A site that mixes exposed hydrocarbon with acidic side chains and free backbone groups poses a double problem: a binder must cover the nonpolar surface without leaving the polar groups beside it unpaired. The ribonuclease VapC from Ancylobacter presented such a site to a minibinder of 76 residues.

Target sequence: MRLYWDTNTFIRMVETGDIVGQQLGRLLTRALDGRASIVTSELTLAELLVEPLRRQDDELLDAYRDLFTAASRIDIAVVDRPVPLATAQIRADHAPTKLPDAIHVATAELAACTHFVSADRRLPPRPLLRRVSLDVESLTILAEDEY

Starting binder: MTKAERLSDLLEAYIHTSKFYVKVFKYNVDRKIKNLSDDDREWIRSYGQDLIDLFEDIIKLAEKVKKTKKELGIEN

Predicted complex (target, then binder):
Amino acid sequence: MRLYWDTNTFIRMVETGDIVGQQLGRLLTRALDGRASIVTSELTLAELLVEPLRRQDDELLDAYRDLFTAASRIDIAVVDRPVPLATAQIRADHAPTKLPDAIHVATAELAACTHFVSADRRLPPRPLLRRVSLDVESLTILAEDEY
Amino acid sequence: MTKAERLSDLLEAYIHTSKFYVKVFKYNVDRKIKNLSDDDREWIRSYGQDLIDLFEDIIKLAEKVKKTKKELGIEN
Repeated sequence: MRLYWDTNTFIRMVETGDIVGQQLGRLLTRALDGRASIVTSELTLAELLVEPLRRQDDELLDAYRDLFTAASRIDIAVVDRPVPLATAQIRADHAPTKLPDAIHVATAELAACTHFVSADRRLPPRPLLRRVSLDVESLTILAEDEY
Repeated sequence: MTKAERLSDLLEAYIHTSKFYVKVFKYNVDRKIKNLSDDDREWIRSYGQDLIDLFEDIIKLAEKVKKTKKELGIEN
């Protein structure tokens, strides 16, 4: 099971301090055992750091920079040529899809992700990519499917 | 990769993730407890810091065990 996490999913895990964020943290811990894979994009880092940089929140900057290292066991996909090409096709097929959203979806598909973990209901539906909502029930079911 | 190398990699990943959990807790705790009494806030901060310090000591011990095994040549 390969789980793509978008920017808001990381914000939920790190910054919100709620039960859903705690469930996301447990999924991260399960990835250490190899029972699941967590995938994201280098774009996610660019999106995550904007507000902490603006606020000069050094503790949050440090946390996000540490999270985006090889030791985290998160697969961080580069934004190489296949990504913009797939992104353009998604946006051509679904005109309302904004560029960052299309990059995340393209990256998830190119990495063979099975699930897209996101609060964003506006994402274009994809046949091989199941969106998982950021709520207690959806994340509990996702954790049970790992077995 | 050998069994020892897989365990060493796993230990390092757990150490890294554990340090990350400590950062997340520290980032959020004050906001979550802001409406409690001063005494309850101080207790939670103090007890939480004691747990974090113990956990960091456990991490340091795990790192020392790894270093000692490498120095003795028993790391496979």

All structures, and every gain or loss of binding, were computed rather than measured. Below, VapC residues are marked as the target's, and all others belong to the binder.

The starting design laid its first helix across the site. F20 sat among target M13, V14, L28, A63 and L67, while L10, Y14 and T17 covered target L32. K23 paired with target D62 and D66, Y27 hydrogen-bonded to target D57, and N28, R31 and K32 reached the target backbone from V14 to G17. Each step altered the working design, meaning the best one so far, and its changes were kept only if predicted binding improved.

The first step tried H to T at position 16, F to D at 20 and K to Q at 23, and modelled binding dropped sharply. The variant could not be placed reliably on the target, so only the old contacts offered clues. Aspartate put a charge where F20 had filled a hydrophobic patch, a probable cost, although the accompanying changes may have contributed.

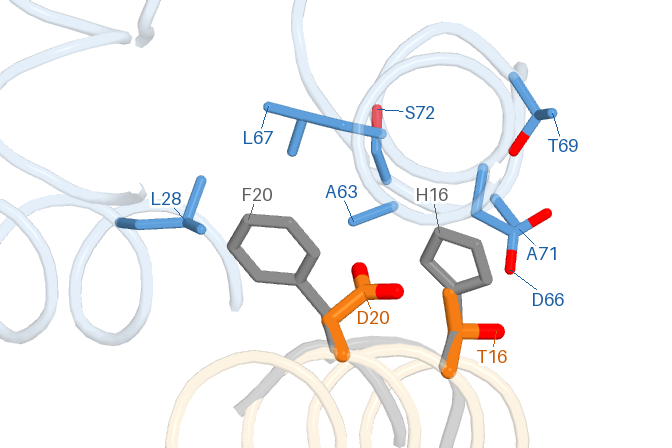
F to D at 20 and H to T at 16 are overlaid on the earlier pose near target L28, D66 and L67, with old side chains gray, new ones orange and target residues blue. Throughout, dashed lines are the polar contacts of just the one model drawn; the text goes by what most predictions agree on, which may be fewer bonds.

With H to I at position 16 and K to Q at 23, engagement of the target was predicted to be impaired. Again no dependable pose emerged, even with F20 intact. Neutral glutamine could not reproduce the salt bridges of K23, and a branched isoleucine may have fitted poorly where H16 had met target D66, A71 and S72.

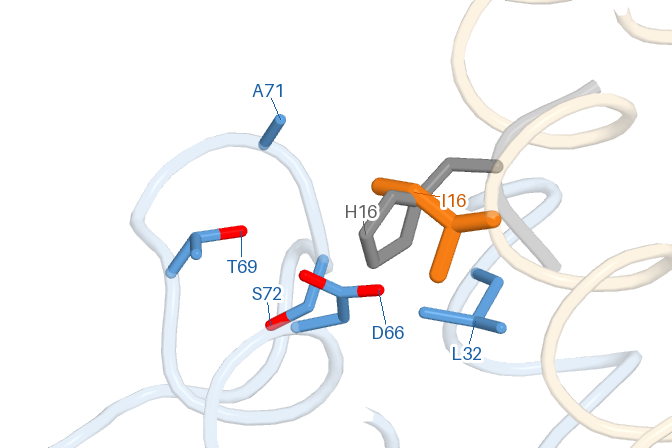
H to I at 16 is shown beside target D66, A71 and S72.

Relative to the working design, F to E at position 20 and V to I at 24 made a far poorer predicted binder. Its placement was uncertain, but both original residues had touched target V14. Isoleucine preserved nonpolar character, so suspicion fell mainly on glutamate, whose carboxylate would be costly to strip of water in the space F20 had occupied.

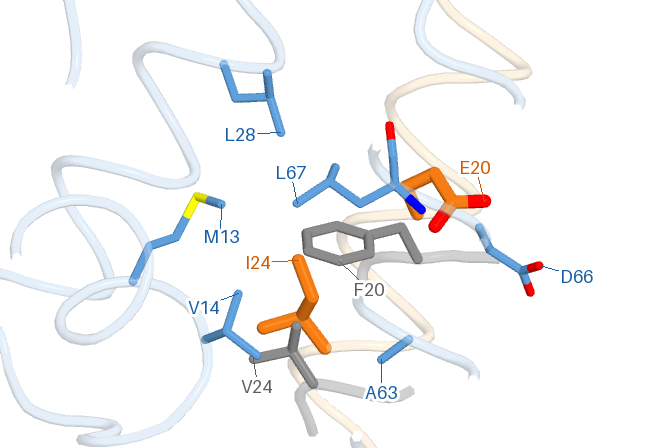
F to E at 20 and V to I at 24 are shown with target M13, V14 and L67.

The model suggested that Y to E at position 27 and R to K at 31 greatly hindered recognition. Y27 had rested against target E15 and L60 while bonding to target D57, and R31 had bonded to the backbone of target E15 and T16. The new contacts could not be established, but a glutamate among those acids would plausibly be repelled.

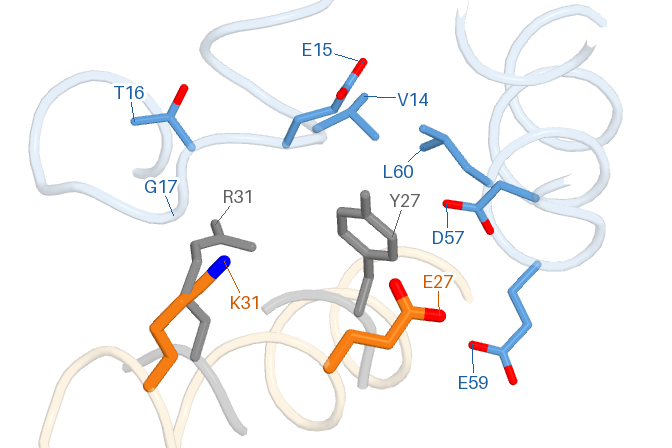
Y to E at 27 and R to K at 31 appear near target E15, T16, D57 and L60.

Next came T to I at position 17 and K to F at 19, and computed binding rose. Where threonine had touched target L32, isoleucine spread across target L28, T29 and L32. F19 only grazed target D66, in place of a lysine with no lasting contact. Elsewhere, W43 of the second helix settled against target G17 and D18, although D30 approached the like charge of target E59. Broader packing may have explained the gain, but neither change was tested alone. Both entered the working design.

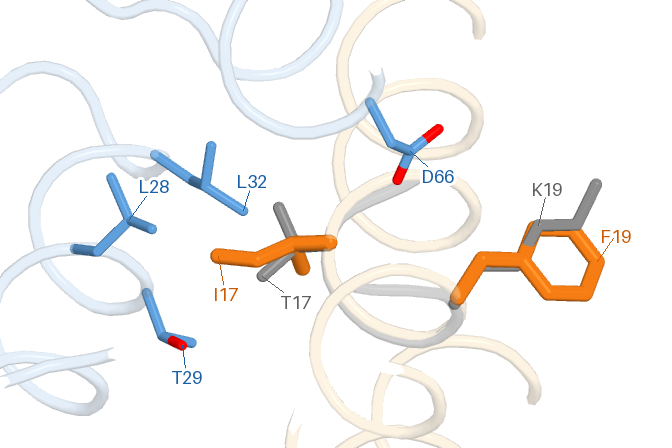
T to I at 17 and K to F at 19 are drawn with target L28, T29, L32 and D66.

When the binder took on Y to S at position 27, N to K at 28 and K to R at 32, its expected engagement was severely impaired. No trustworthy pose remained. Serine was probably too short to replace tyrosine against target D57 and L60, and lysine may have been unable to copy the hydrogen bond from N28 to the backbone of target V14.

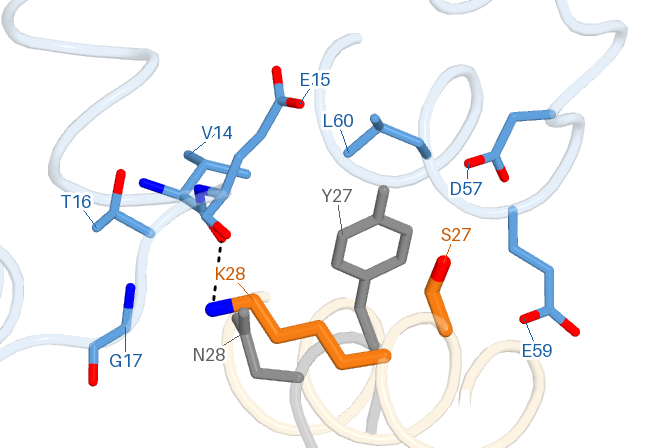
N to K at 28 and Y to S at 27 are shown near target V14, G17, D57 and L60.

Changing Y to K at position 14, K to G at 34 and L to E at 72 produced a far better predicted binder, which became the working design. Y14 had lain against target L32, whereas lysine merely brushed target L32 and D33. Position 34 in the loop and position 72 in the second helix made no stable target contact before or after. Meanwhile, Y21 gained packing against target L28 and a bond to the backbone of target T29, and W43 bonded to the backbone of target D18. The binder may have seated itself differently, but the contacts of the changed residues did not explain so large a gain.

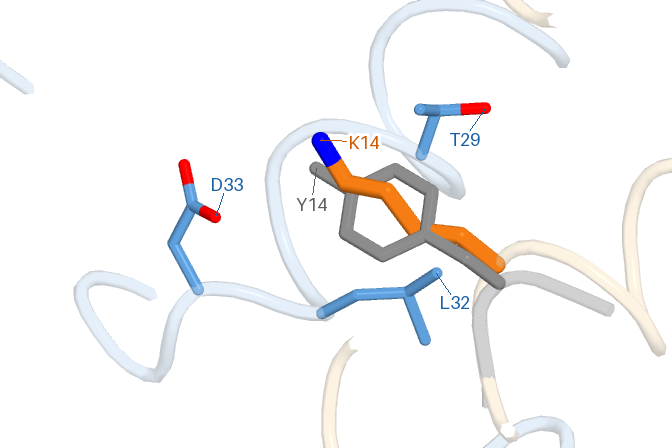
Y to K at 14 is shown beside target T29, L32 and D33.

The model indicated that I to T at position 17 and Y to L at 21 left recognition about the same, so neither was kept. Threonine still reached target L28 and L32. Leucine gave up the tyrosine's hydrogen bonds and scarcely met target G25 and T29, but F20 gained contact with target L28, perhaps in compensation. Neither I17 nor Y21 appeared indispensable in this setting.

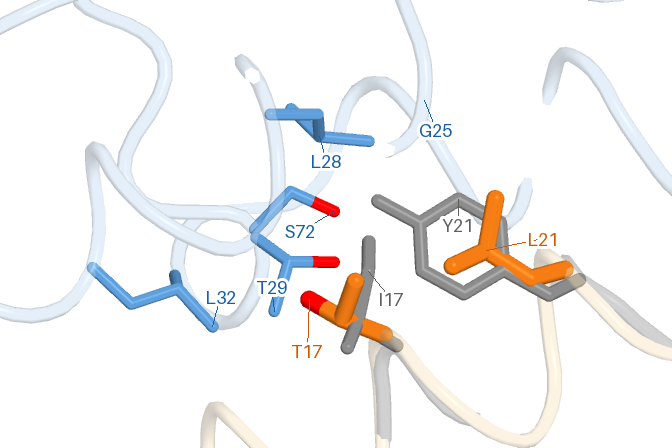
I to T at 17 and Y to L at 21 appear with target G25, L28, T29 and L32.

A step combining D to W at position 9, K to H at 32 and S to Q at 46 lowered modelled binding. Tryptophan, like the aspartate before it, hardly reached target R73. Histidine lost the hold of K32 on target G17, and glutamine kept a backbone-mediated bond with target Q22 but lost the serine's side-chain bond. The cost probably lay in these polar contacts, which depend on reach and direction.

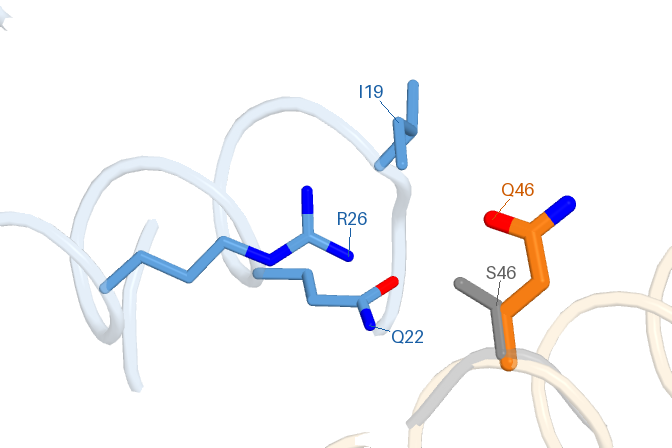
S to Q at 46 is drawn with target I19, Q22 and R26.

With S to E at position 8, Y to M at 47 and G to E at 73, engagement was predicted to be preserved, and the working design stood. Positions 8 and 73 stayed out of steady contact. Methionine lay against target Q22 as tyrosine had, suggesting that this contact did not need an aromatic ring.

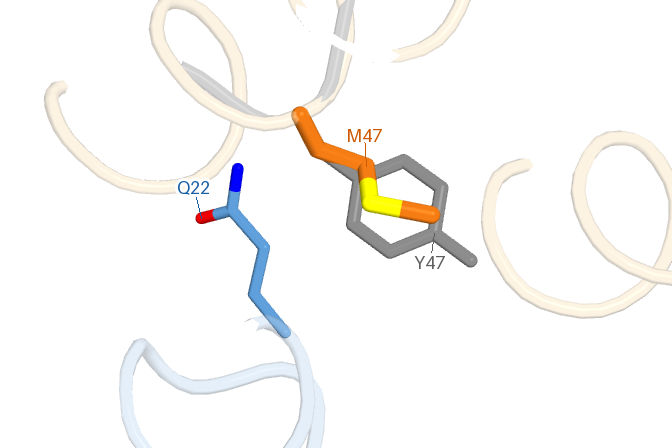
Y to M at 47 is shown next to target Q22.

Compared with the working design, H to S at position 16 and G to D at 34 gave a roughly equivalent binder in the model. Histidine had hydrogen-bonded to target T69, S72 and the D66 backbone, yet serine only skimmed target A71. Such bonds may yield little net benefit when water can replace them. Position 34 remained off the interface and apparently did not require glycine.

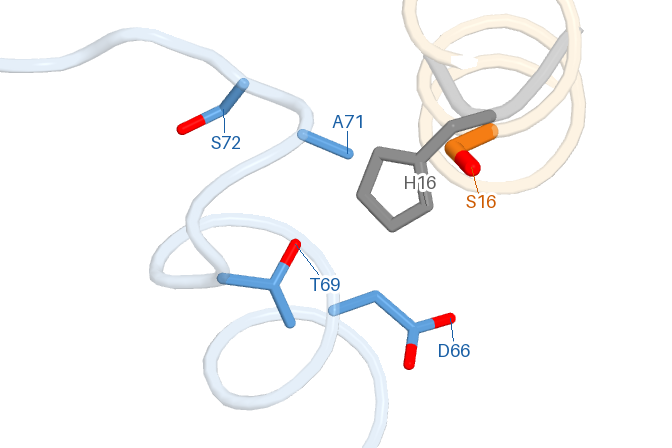
H to S at 16 is shown among target D66, T69, A71 and S72.

The calculations suggested that Y to V at position 27, K to L at 32 and W to R at 43 strongly hindered recognition. Valine still touched target E59 and L60 but could not bond to target D57, and leucine let go of target G17. Arginine traded the tryptophan's bond to the target D18 backbone for one to target Q22. Y21 also lost its bonds to the target backbone. The remaining packing seemed unable to offset these scattered polar losses.

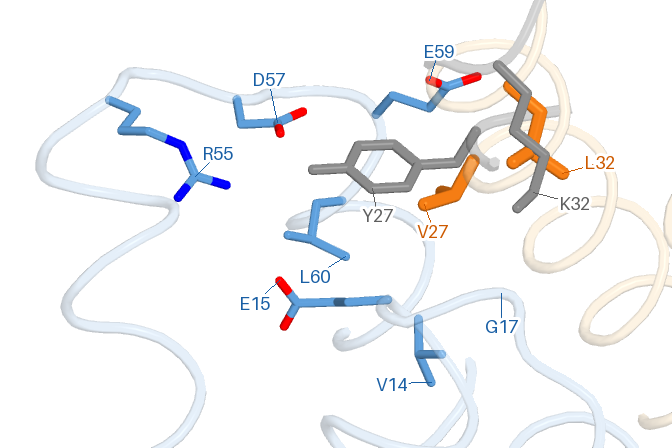
Y to V at 27 and K to L at 32 appear near target G17, D57, E59 and L60.

After K to N at position 26, Y to E at 27 and L to I at 54, computed binding dropped. Asparagine forfeited the salt bridge from K26 to target E59, while glutamate replaced the tyrosine's bond and packing with a negative charge close to target D57 and E59. Either residue at 54 made only glancing contact with target T29. A poorer charge match to the acidic patch was the likeliest cause.

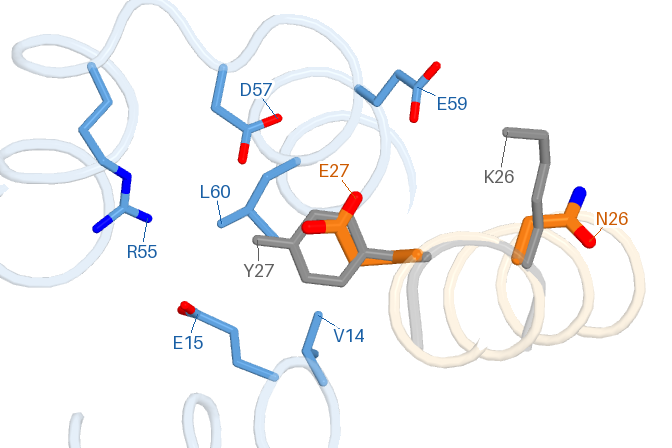
Y to E at 27 and K to N at 26 are drawn with target D57, E59 and L60.

Given Y to T at position 21 and Y to E at 27, the binder was expected to engage far less well. Threonine fell out of contact where tyrosine had spanned target G25, L28 and T29. E27 again lay near target E59, and K26, though unchanged, lost its salt bridge to that residue. Repulsion may have been compounded by the vacancy at 21.

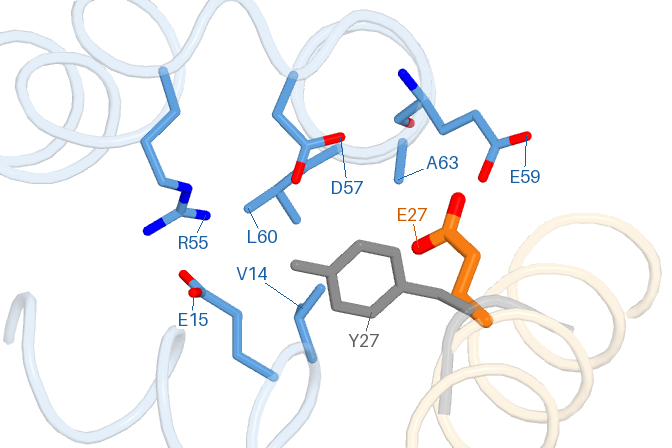
Y to E at 27 is shown beside target R55, D57, E59 and L60.

Changing D to K at position 9, K to Y at 14 and H to A at 16 made a predicted binder about equal to the working design. K9 lost a marginal contact with target R73. The restored tyrosine covered target T29, L32 and D33 and bonded to the last of these, while alanine surrendered the hydrogen bonds of H16. These effects may have cancelled, though the result also fitted a tolerance for small residues at 16 and cautioned against crediting K14 alone for the earlier gain.

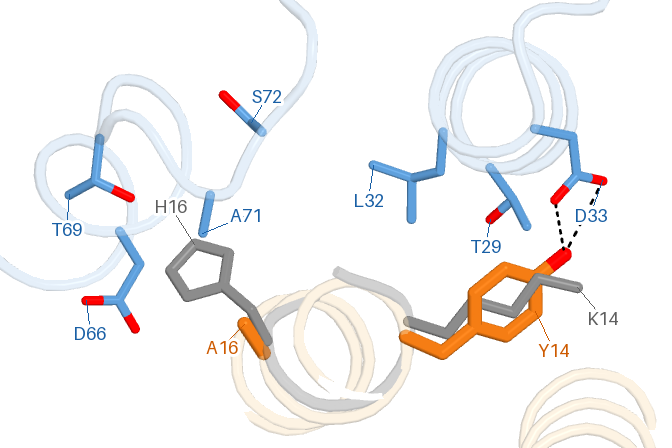
H to A at 16 and K to Y at 14 appear with target L32, D33, D66 and A71.

According to the model, A to F at position 13, Y to F at 21 and V to L at 24 hindered recognition. F13 added target R73 to its contact with target L32, and L24 still met target V14. F21, however, lost the tyrosine's hydrogen bonds and touched only target G25. Because L10, F20 and K23 also lost packing, the larger residues at 13 and 24 may have nudged the helix out of position.

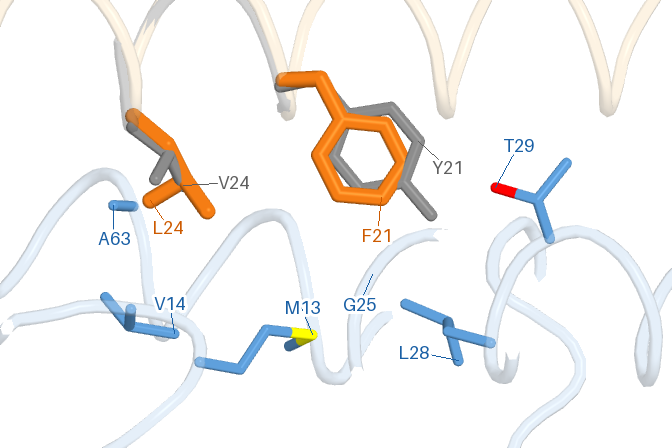
Y to F at 21 and V to L at 24 are shown near target V14, G25 and T29.

Another step tried A to E at position 13, F to M at 20 and S to R at 46, and predicted binding fell. Glutamate gained hydrogen bonds to target S72. Methionine retained target A63 and L67 but no longer reached target M13 and V14, and arginine brought its positive charge near target R26. Incomplete filling of the hydrophobic patch, repulsion, or both could have outweighed the new bonds.

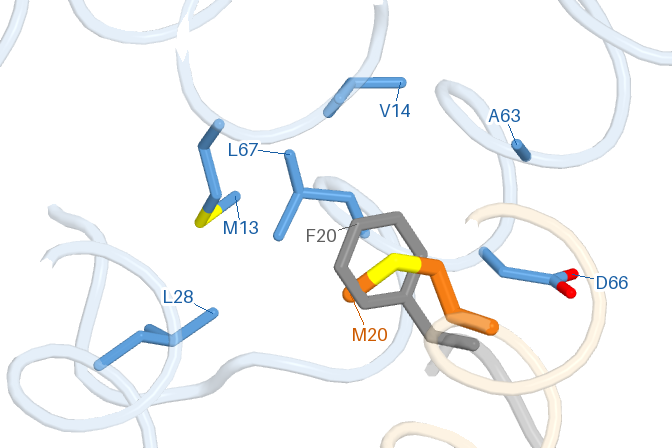
F to M at 20 is drawn among target M13, V14, A63 and L67.

With F to L at position 20 and D to P at 50, modelled engagement was impaired. Of the phenylalanine's partners, leucine kept only target L67. Proline touched target Q22 and R26 but lacked the aspartate's hydrogen bond to the former and salt bridge to the latter. Having no backbone amide hydrogen, it may also have strained the second helix.

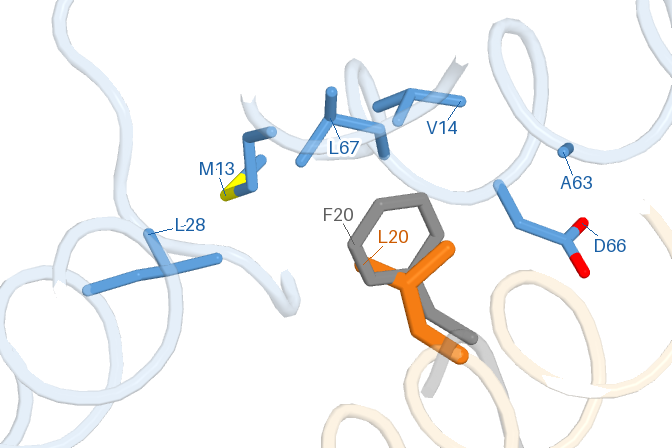
F to L at 20 is shown with target M13, V14, A63 and L67.

Relative to the working design, F to M at position 20 and N to H at 28 made a poorer binder in the prediction. Histidine preserved the bonds to the backbone of target V14 and G17 and added contact with target E15 and T16. Methionine reached only target L67, and K23 lost its salt bridge to target D62. Loss of the ring at 20 was the more plausible cause, though it was not isolated.

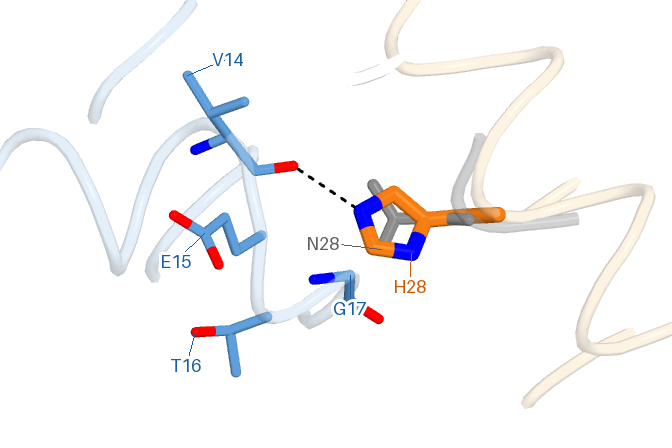
N to H at 28 appears beside target V14, E15, T16 and G17.

The best design overall, predicted to bind far better than the start and with a confidently modelled interface, came from the seventh step. It carried T to I at position 17, K to F at 19, Y to K at 14, K to G at 34 and L to E at 72.

Final binder: MTKAERLSDLLEAKIHISFFYVKVFKYNVDRKIGNLSDDDREWIRSYGQDLIDLFEDIIKLAEKVKKTKKEEGIEN

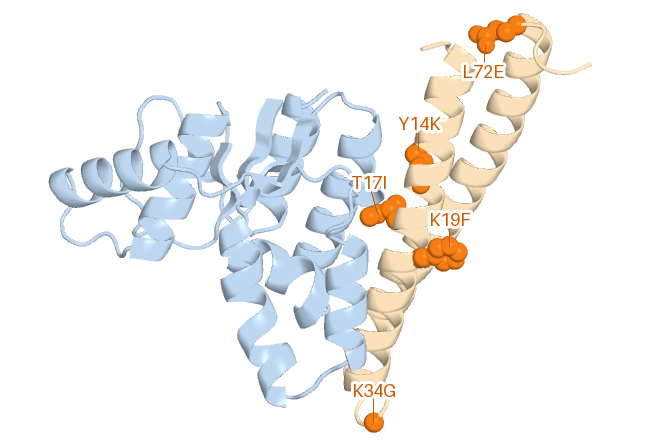
The whole final complex shows the target in pale blue and the binder in pale orange, with side chains that differ from the start as orange spheres.

Since changes always came in groups, the preferences at single positions remained inferences. The predictions favored a first helix with phenylalanine at 20 to span target M13, V14, A63 and L67, and tyrosine at 27 to combine packing on target L60 with a bond to target D57. They favored lysines at 23 and 26 facing target D62, D66 and E59, and hydrogen-bond donors such as N28 and K32 against the target backbone around G17. On the second helix, the preferred arrangement placed W43 against target G17 and D18, S46 at target Q22, and an acidic D50 beside target R26.

There was more latitude at 14, 17 and 47, while 16 accepted small residues and 21 accepted leucine. Predicted binding suffered in every variant with an acid at 20 or 27, a nonaromatic replacement at either, a neutral residue at 23 or 26, or a substitute for K32, and in those carrying arginine at 46 or proline at 50. The models thus favored an aromatic ring filling the hydrophobic center, bordered by complementary charges and side chains able to reach the target's exposed backbone.